Editing an antibody Fv against a Phenylobacterium peptidase-domain protein

The starting design was an antibody Fv, a heavy and a light variable domain, and it had no dependable modelled position on its target. That target was a peptidase S24/S26A/S26B/S26C domain-containing protein from Phenylobacterium, possibly just one domain of it. Every structure and binding effect described here was predicted from model-generated interfaces, and none was measured.

Target sequence: MLDHSMRGLADDGALIYFEDQRSSPSSDMLGQVVVVETDTDEVLVKRLLRGSAPGLYDLESVAGPTRRDARLRWAAHITAIIPPYQARRIIISEG

Starting design: VH: QVQLVESGGGSVQPGRSLRLSCEASGFTFSNDDMHWVRQPPGKGLEWVSSIRFFDDTTAYADSVKGRFTISRDNARNSLYLQMNSLRLEDTAFYYCAKDNFGPLIHLQSGLYWGQGTLVTVSS VL: QSVLTQPPSASGTPGQRVTISCSGSSSNIGRANVYWYQQLPGTAPKLLIYRNKFRSSGVPDRFSGSRSGTSASLAISGLRSEDEADYYCAARDTSLGGGYVFGTGTKVTVL

Co-folded model of the target and the binder:
């Protein structure tokens, strides 16, 4: 879950940078870890898999159950991952 | 900086039409969902319509379905609301709004609002 | 049309705490995040709280939000005269094709 001090989508204490250009999920994102927003207003970092029908996607977790047949508002490629130590320095110094 | 500037408001009689425009700048217009929200003078906010940036899927409040049409022109960075068969109850300030998706460090969301344009429907 | 229910008014003296409730349903607050907007007299709404509890840039820490079940709450601690405004909650709603439903609005008066 996102924290106010760790936006940039800080997952497990890291900062995850993603493309400003967001789009509908594309075939090059399948099998990849991407940033998505669900139709339930959640922003998640998940492995994107094809769901049971067109327009539906499975969101695979590293730890926890896979979410099945999610509808997505957008997806975006990850461009950088900042490790927890460096992310903490960036978050603290942001004005 | 993000700017949304509405225009096209005015006074018209019931049954007539108006077209509202919203000129956008300071962001990549094609990357955000856009909305019209209205507020009758002295009253609360009422969502009117939305258009999705991926595929221009539209949604409308029941009170305006069949009468209002939202559209966008990405080449002109403009959002429109065609309002047909206007009624007395359509009198309101009409705000153009965009979904906001905050900077990388702060994933802020919610609506960013223009200043609004007044539509008055009266006989 | 679906609306989120808010008390029409709330008041307090400077320094007091004021809370504003926002009641919705499973089609909105029960599944989606809550946003709060402040509307000063004669101005457009401005984002105050996003995603239930996070303050927008520049919003003082005396504003806080929460969501539980199908309801949400905005609290203003240390009430100041500049807080006199109308406050609206909002959330996406499935019956609106993903559009926003707004609260009925609460006028906060500083006595």
């Amino acid at each position: 879950m996102l924290d106010h001090s760790m936006r940039g989508l800080a997952d497990d204490g890291a900062l995850i940078y993603f493309e400003d250009q967001r789009s509908s999920p594309s075939s090059d994102m399948l099998g990849q870890v991407v940033v998505v927003e669900t139709d339930t207003d959640e922003v998640l970092v998940k492995r994107l898999l094809r769901g049971s029908a067109p327009g539906l996607y499975d969101l695979e977790s590293v730890a926890g159950p896979t979410r099945r047949d999610a509808r997505l508002r957008w997806a975006a490629h990850i461009t950088a991952i900042i490790p927890p130590y460096q992310a903490r320095r960036i978050i603290i110094s942001e004005g | 900086q993000v700017q949304l500037v509405e225009s096209g408001g005015g006074s018209v009689q019931p049954g007539r039409s108006l077209r509202l425009s919203c000129e956008a700048s300071g962001f990549t217009f094609s990357n955000d969902d856009m909305h019209w929200v209205r507020q009758p003078p002295g009253k609360g906010l009422e969502w009117v319509s939305s258009i999705r940036f991926f595929d221009d899927t539209t949604a409308y409040a029941d009170s305006v379905k069949g009468r209002f049409t939202i559209s966008r022109d990405n080449a002109r960075n403009s959002l429109y609301l065609q309002m047909n068969s206007l009624r007395l109850e359509d009198t309101a300030f009409y705000y153009c709004a965009k979904d906001n998706f905050g900077p990388l460090i702060h994933l802020q969301s919610g609506l960013y609002w223009g200043q609004g344009t007044l539509v008055t429907v009266s006989s | 049309q679906s609306v989120l229910t808010q008390p029409p008014s709330a008041s307090g003296t400077p320094g007091q705490r004021v809370t504003i409730s926002c009641s919705g349903s499973s089609s909105n607050i029960g599944r989606a995040n809550v946003y709060w907007y402040q509307q000063l007299p004669g101005t457009a709404p401005k984002l105050l709280i996003y995603r239930n509890k996070f303050r927008s840039s520049g919003v003082p820490d005396r504003f806080s939000g929460s969501r539980s079940g199908t309801s949400a709450s905005l609290a203003i601690s240390g009430l100041r005269s500049e807080d006199e405004a109308d406050y609206y909650c909002a959330a996406r709603d499935t019956s609106l094709g993903g559009g926003y439903v707004f609260g009925t609005g609460t006028k906060v008066t500083v006595l």

Residues are numbered sequentially along each chain, without an antibody numbering scheme. Those marked heavy or light belong to the binder, and all others to the target. Each trial was made on the best design so far, called the baseline, and compared with it.

Trial 1 made heavy F101W in CDR-H3, and modeling suggested that the binder's affinity stayed about the same. Tryptophan offers a broader aromatic face than phenylalanine, but neither version settled on the target, so there were no reliable contacts to compare. The edit was not kept.

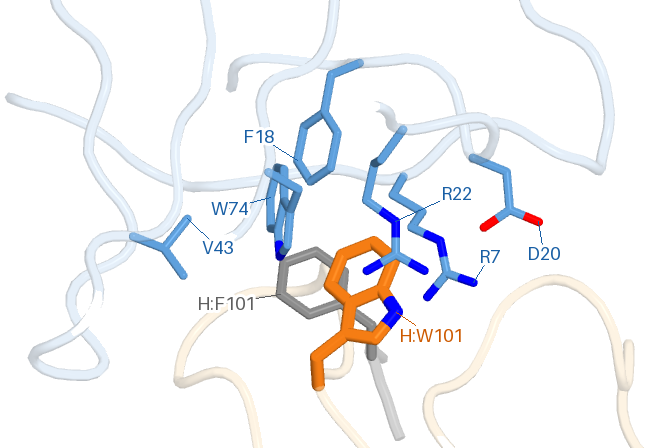
Heavy F101W is shown with target R7, F18, D20, R22, V43 and W74, with the old side chain gray, the new one orange and target residues blue. Dashes in these pictures mark polar contacts in a single prediction; the text counts only contacts that most of the models share.

Trial 2 made heavy Q108E, also in CDR-H3, and the predicted interface was plausibly as stable as before. The edit added a negative charge with little change in shape. The binder's placement remained uncertain, and the baseline stood.

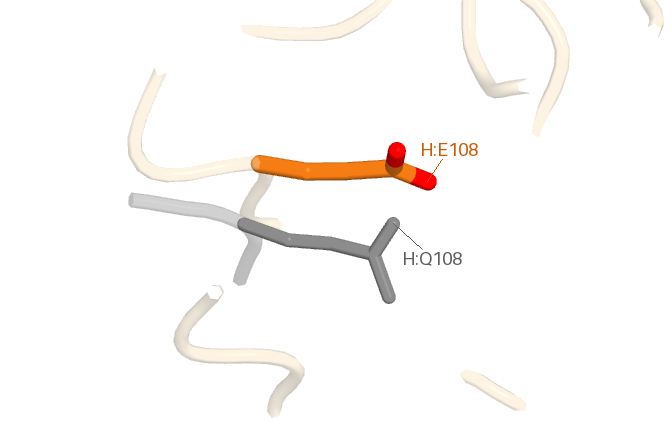
Heavy Q108E is shown, with no target residue close enough to draw.

Trial 3 combined heavy N31Y + D33N + F54Q, which was predicted to impair binding. CDR-H1 gained an aromatic ring and lost a charge, while CDR-H2 traded a ring for a polar amide. With no trustworthy pose on either side, contacts could not explain the decline, and the edits were dropped.

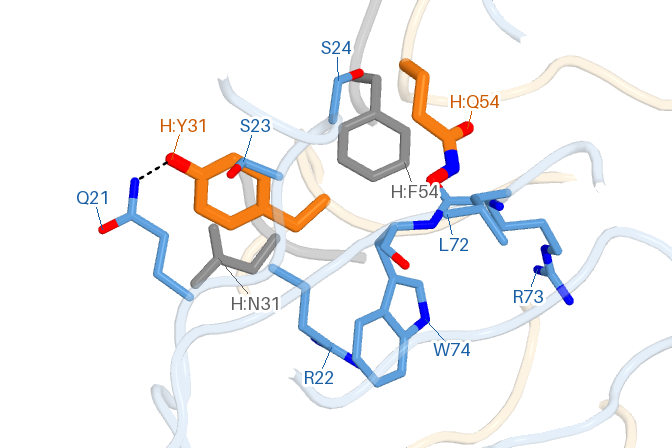
Heavy F54Q and N31Y are shown with target residues including R22, S23, S24 and W74.

Trial 4 combined heavy P103S + heavy L104R + light N33S, and modeling suggested that the binder gained affinity. A defined pose now appeared. In CDR-H3, heavy S103 grazed G8 in a target strand, and heavy R104 formed a backbone-to-backbone hydrogen bond with that same glycine. In CDR-L1, light S33 rested against D41.

Replacing proline frees a backbone NH and allows more conformations, which may have helped CDR-H3 lie along the strand. The bond from heavy R104 used its main chain, so it was no evidence that the charge mattered. No edit could be credited alone, and all three entered the baseline.

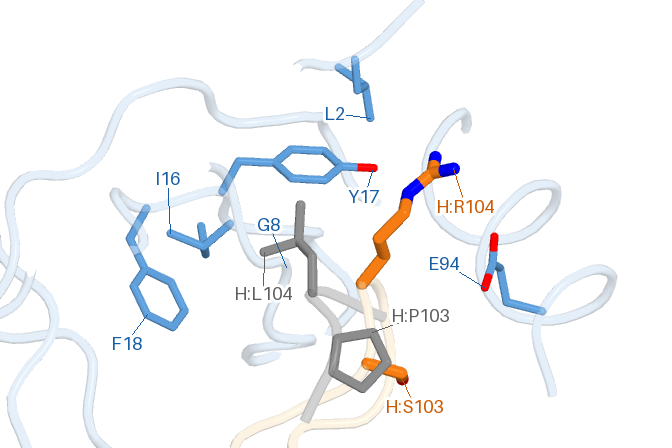
Heavy L104R and P103S are shown with target residues including G8, I16, Y17 and F18.

Trial 5 combined heavy F53D + R104Y + H106S, and the predicted interface was much less stable. In the baseline, heavy F53 in CDR-H2 lay against R22, heavy R104 bonded to the G8 backbone, and heavy H106 had no consistent partner. The variant could no longer be placed reliably. Aspartate might seem a natural partner for R22, but it lacks the flat ring that can lie along an arginine side chain. That loss was one possible cause among the three edits, all of which were discarded.

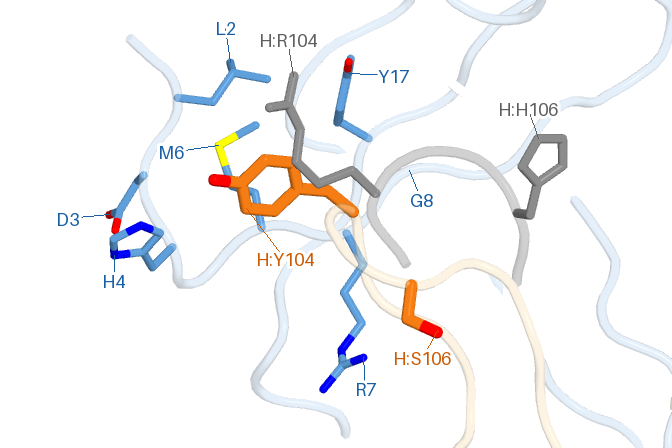
Heavy R104Y and H106S are overlaid on the earlier pose, with target residues including H4, M6, R7 and G8.

Trial 6 combined heavy D99E + light G98D, which was predicted to boost binding. Heavy 99 in CDR-H3 made no lasting target contact as either acid. Light 98 in CDR-L3 had made none as glycine, but as aspartate it formed a salt bridge with R73. Elsewhere, heavy N31 gained a hydrogen bond to D20, and light R92 lost a salt bridge with D41. Pairing an acid with R73 was the likeliest source of the gain, although it was not tested alone. Both edits were kept.

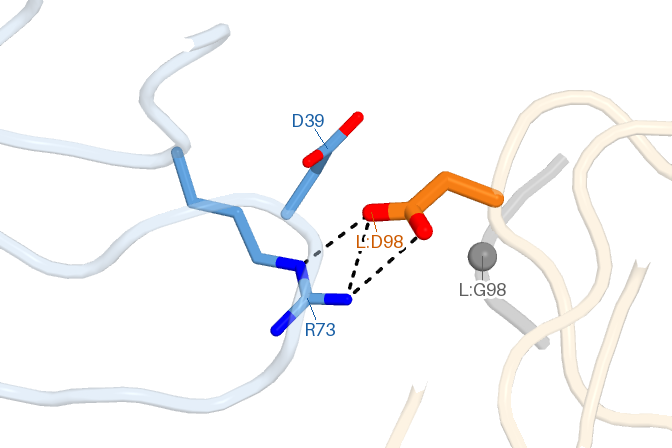
Light G98D is shown with target D39 and R73.

Trial 7 made heavy R52E in CDR-H2, and modeling suggested that the binder lost a great deal of affinity. The arginine had only brushed R73, and with glutamate there was no longer a credible pose. Charge alone would have argued for an acid near R73, so that faint contact did not explain the result. The arginine may have supported the surrounding binder loops, and it stayed.

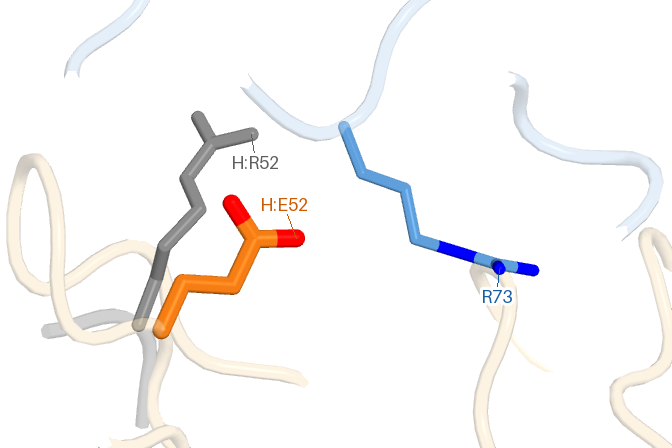
Heavy R52E is overlaid on the earlier pose, with target R73.

Trial 8 combined heavy D32S + L107I, and the predicted interface was about as stable as before. In CDR-H1, heavy D32 had formed a salt bridge with R22, whereas serine had no regular partner. In CDR-H3, heavy L107 had packed against L9 and F18, and isoleucine instead met G8, F18 and V43.

Heavy F101 picked up M6 but lost a backbone hydrogen bond to R7. Heavy N31 lost its bond to D20, and heavy I105 left E94. Either the salt bridge was worth little or the new hydrophobic packing made up for it. The baseline was unchanged.

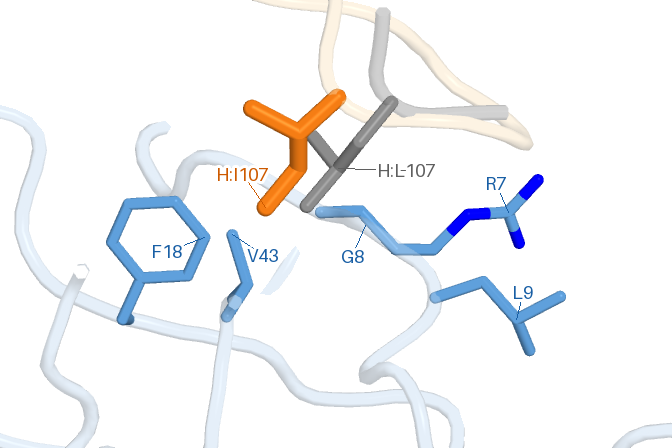
Heavy L107I is shown with target R7, G8, L9, F18 and V43.

Trial 9 made heavy R104N, which was predicted to leave binding essentially unaltered. The backbone hydrogen bond to G8 faded to a glancing contact, while heavy I105 gained packing against A10 and light R92 recovered its salt bridge with D41. This suggested that heavy 104 did not need a long, positive side chain. With no gain, the arginine was retained.

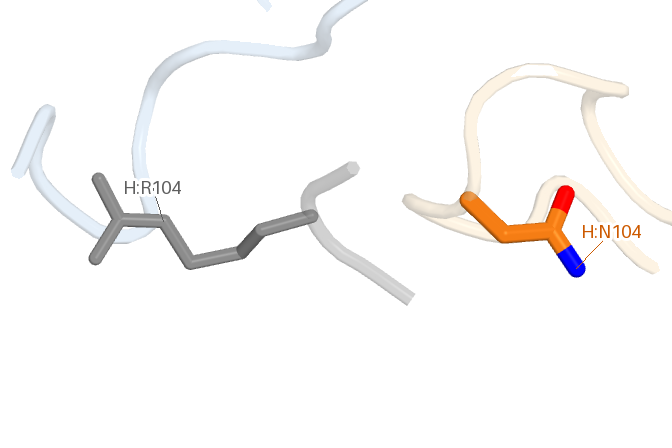
Heavy R104N is shown with the old binder laid onto the new pose and no target residue close enough to draw.

Trial 10 combined heavy F53S + heavy F101W + light R92K, and modeling suggested a large loss of affinity. Heavy F53 had covered R22. Heavy F101 had nestled among R7, F18, R22 and W74, with a backbone hydrogen bond to R7. Light R92 in CDR-L3 had lain against R73 despite their like charges.

The variant had no settled pose. Serine may have removed useful packing, or tryptophan may have crowded a snug site, but the effects could not be separated. The neutral result for heavy F101W in trial 1 was little guide, since that binder had no defined site to disturb. None of the edits was kept.

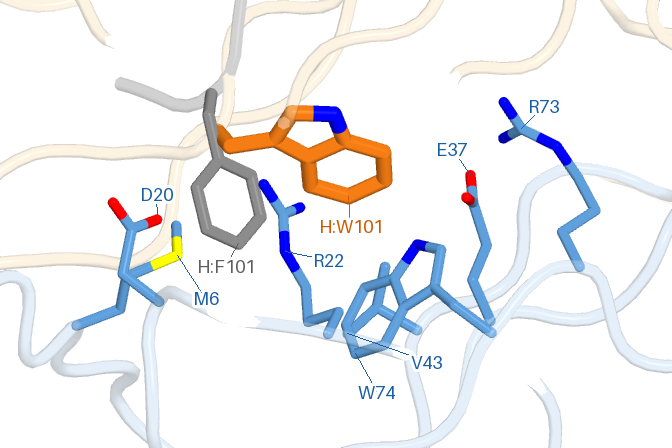
Heavy F101W is shown with target residues including M6, D20, R22, V43 and W74.

Trial 11 made heavy D32Y, and the predicted interface was plausibly more stable. The salt bridge with R22 disappeared, and tyrosine made no persistent target contact of its own. In CDR-H3, however, heavy F101 gained packing on M6, heavy L107 reached G8, and heavy I105 formed a backbone-to-backbone hydrogen bond with L9. As in trial 8, the contacts from heavy N31 to D20, heavy F101 to the R7 backbone and heavy I105 to E94 were lost.

Serine here, alongside heavy L107I, had given no gain, so removing the acid was probably not the whole story. The ring may have helped seat CDR-H3 against the target strand. Heavy D32Y joined the baseline.

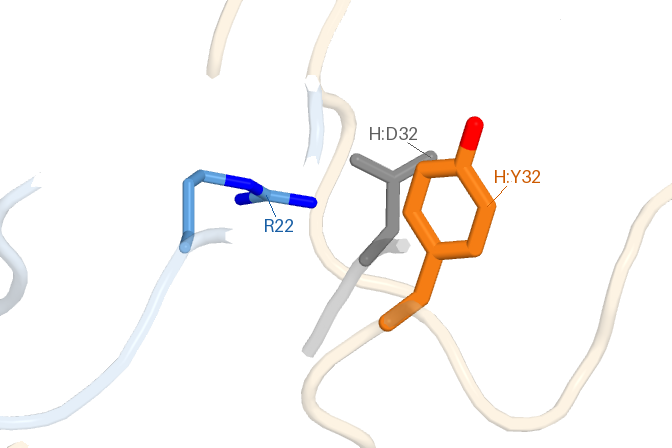
Heavy D32Y is shown with target R22.

Trial 12 combined heavy T57R + L107V, which was predicted to impair binding severely. Heavy T57 in CDR-H2 had no stable target contact, while heavy L107 packed against G8, F18 and V43. The variant lost its defined placement. Valine is a carbon shorter than leucine or isoleucine and may have failed to fill that hydrophobic patch, though this trial alone could not assign the cause. The pair was dropped.

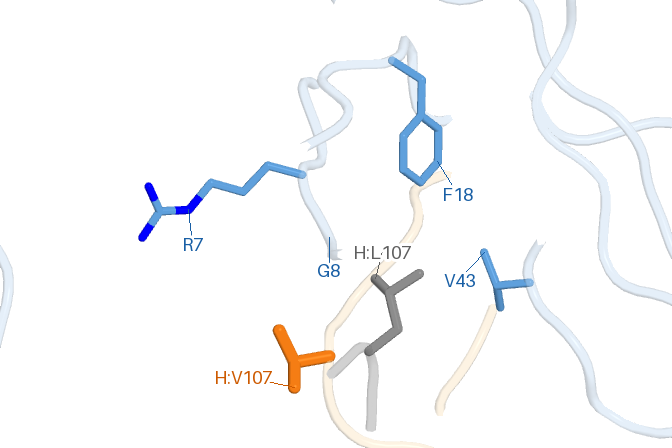
Heavy L107V is overlaid on the earlier pose, with target R7, G8, F18 and V43.

Trial 13 combined heavy N31W + F54E + F101R, and modeling suggested that affinity fell sharply. The binder moved to a different pose. Heavy N31 had made a backbone hydrogen bond to R22, whereas tryptophan found no steady partner. Heavy F54 had packed against S23, S24 and W74, and glutamate instead formed a salt bridge with R22. Heavy F101 had sat among M6, F18, R22 and W74, but arginine lay against R73, close to the positive charges of both R73 and R22.

Lost aromatic packing and added repulsion probably outweighed the new salt bridge. The edits were discarded.

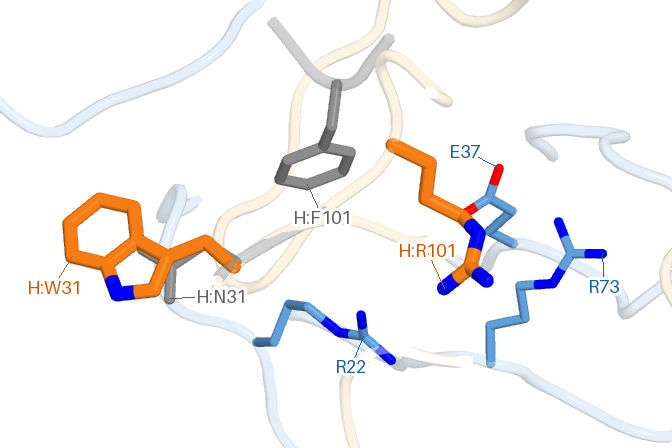
Heavy F101R and N31W are shown with target R22, E37 and R73, with the old binder laid onto the new pose.

Trial 14 made heavy T57R alone, and the predicted interface was plausibly more stable. Neither threonine nor arginine consistently touched the target, but nearby heavy R52 gained a hydrogen bond to the backbone of R73. The benefit therefore seemed indirect, perhaps through a small adjustment of CDR-H2. Since the baseline was the same as in trial 12, this also pointed to heavy L107V as the damaging edit there. Heavy T57R was carried forward.

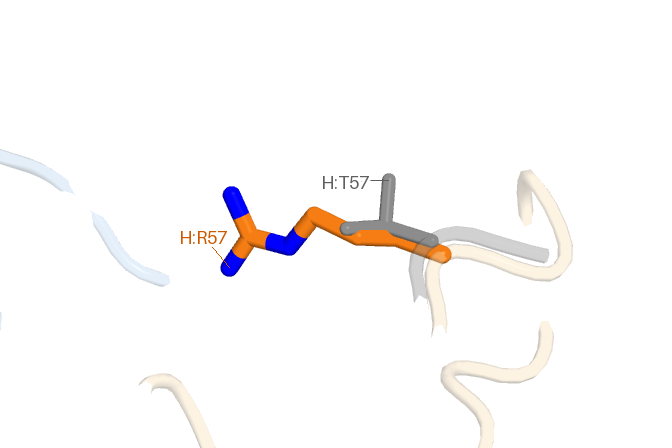
Heavy T57R is shown, with no target residue close enough to draw.

Trial 15 combined heavy F54Y + heavy I105F + light A32Q, which was predicted to weaken binding greatly. Heavy F54 had fitted against R22, S23, S24 and W74. Heavy I105 had packed against R7, L9 and L15 while bonding to the L9 backbone, and light A32 in CDR-L1 had just skimmed T40 and D41. No convincing pose remained. Each replacement was larger than the original, so crowding was a reasonable explanation, though its location was unknown. The baseline stood.

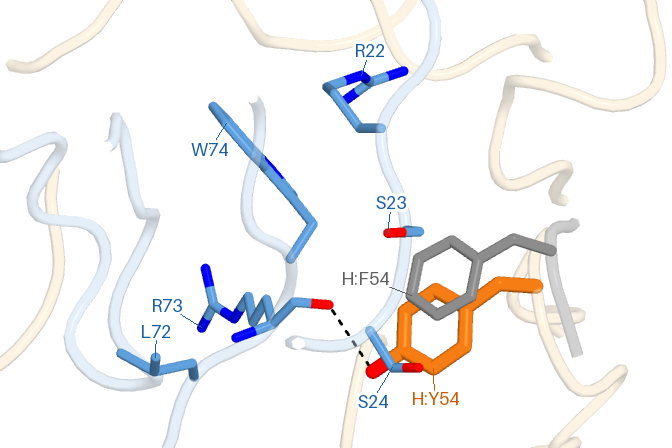
Heavy F54Y is shown with target residues including R22, S23, S24 and W74.

Trial 16 made heavy F53W, and modeling suggested a large loss of affinity. Phenylalanine had packed against R22, and with tryptophan the binder could not be reliably placed. Aromatic character alone was evidently insufficient. Together with the aspartate and serine variants, which carried other edits too, this suggested a site suited to the size and shape of phenylalanine. The edit was not kept.

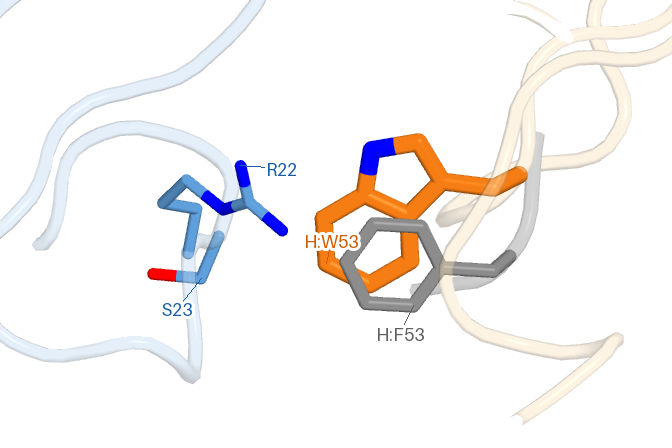
Heavy F53W is shown with target R22 and S23.

The best design overall was the one from trial 14, carrying heavy D32Y + T57R + D99E + P103S + L104R and light N33S + G98D. It was predicted to bind far better than the start, although its modelled interface was only moderately certain.

Final design: VH: QVQLVESGGGSVQPGRSLRLSCEASGFTFSNYDMHWVRQPPGKGLEWVSSIRFFDDRTAYADSVKGRFTISRDNARNSLYLQMNSLRLEDTAFYYCAKENFGSRIHLQSGLYWGQGTLVTVSS VL: QSVLTQPPSASGTPGQRVTISCSGSSSNIGRASVYWYQQLPGTAPKLLIYRNKFRSSGVPDRFSGSRSGTSASLAISGLRSEDEADYYCAARDTSLGDGYVFGTGTKVTVL

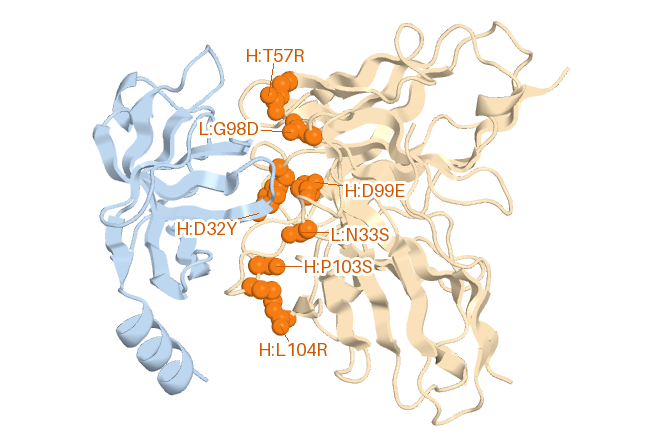
The whole final complex is shown with the target pale blue, the binder pale orange and side chains that differ from the start as orange spheres.

Against this target, the predictions favored a well-fitted hydrophobic CDR-H3. Heavy F101 lay among M6, F18, D20, R22 and W74. Heavy I105 packed on R7, L9 and L15 and paired with the L9 backbone, while heavy H106 also rested on L9. Heavy 107 suited leucine, or apparently isoleucine, against G8, F18 and V43. At the target's R22 to S24 loop, the predictions favored phenylalanine at heavy 53 and 54, supported by a backbone hydrogen bond from heavy N31 to R22 and by heavy R52 bonding to S24 and the R73 backbone.

On the light chain, the favored design mostly matched charges. Light R31 paired with D39, light R51 with E37, and light D98 with R73, which also lay against light R92. The small, polar light S33 packed on D41 and made a backbone hydrogen bond with it. Heavy Y32 and R57 were favored without steadily touching the target, presumably for their effect on the binding loops.

The predictions argued against an acid at heavy 52, tryptophan at heavy 53 and, by inference, valine at heavy 107. Less certainly, because the edits came in groups, they argued against enlarging closely packed side chains or trading the phenylalanines for charged or small polar residues. Around R22, they favored keeping well-fitted aromatic packing over gaining a salt bridge.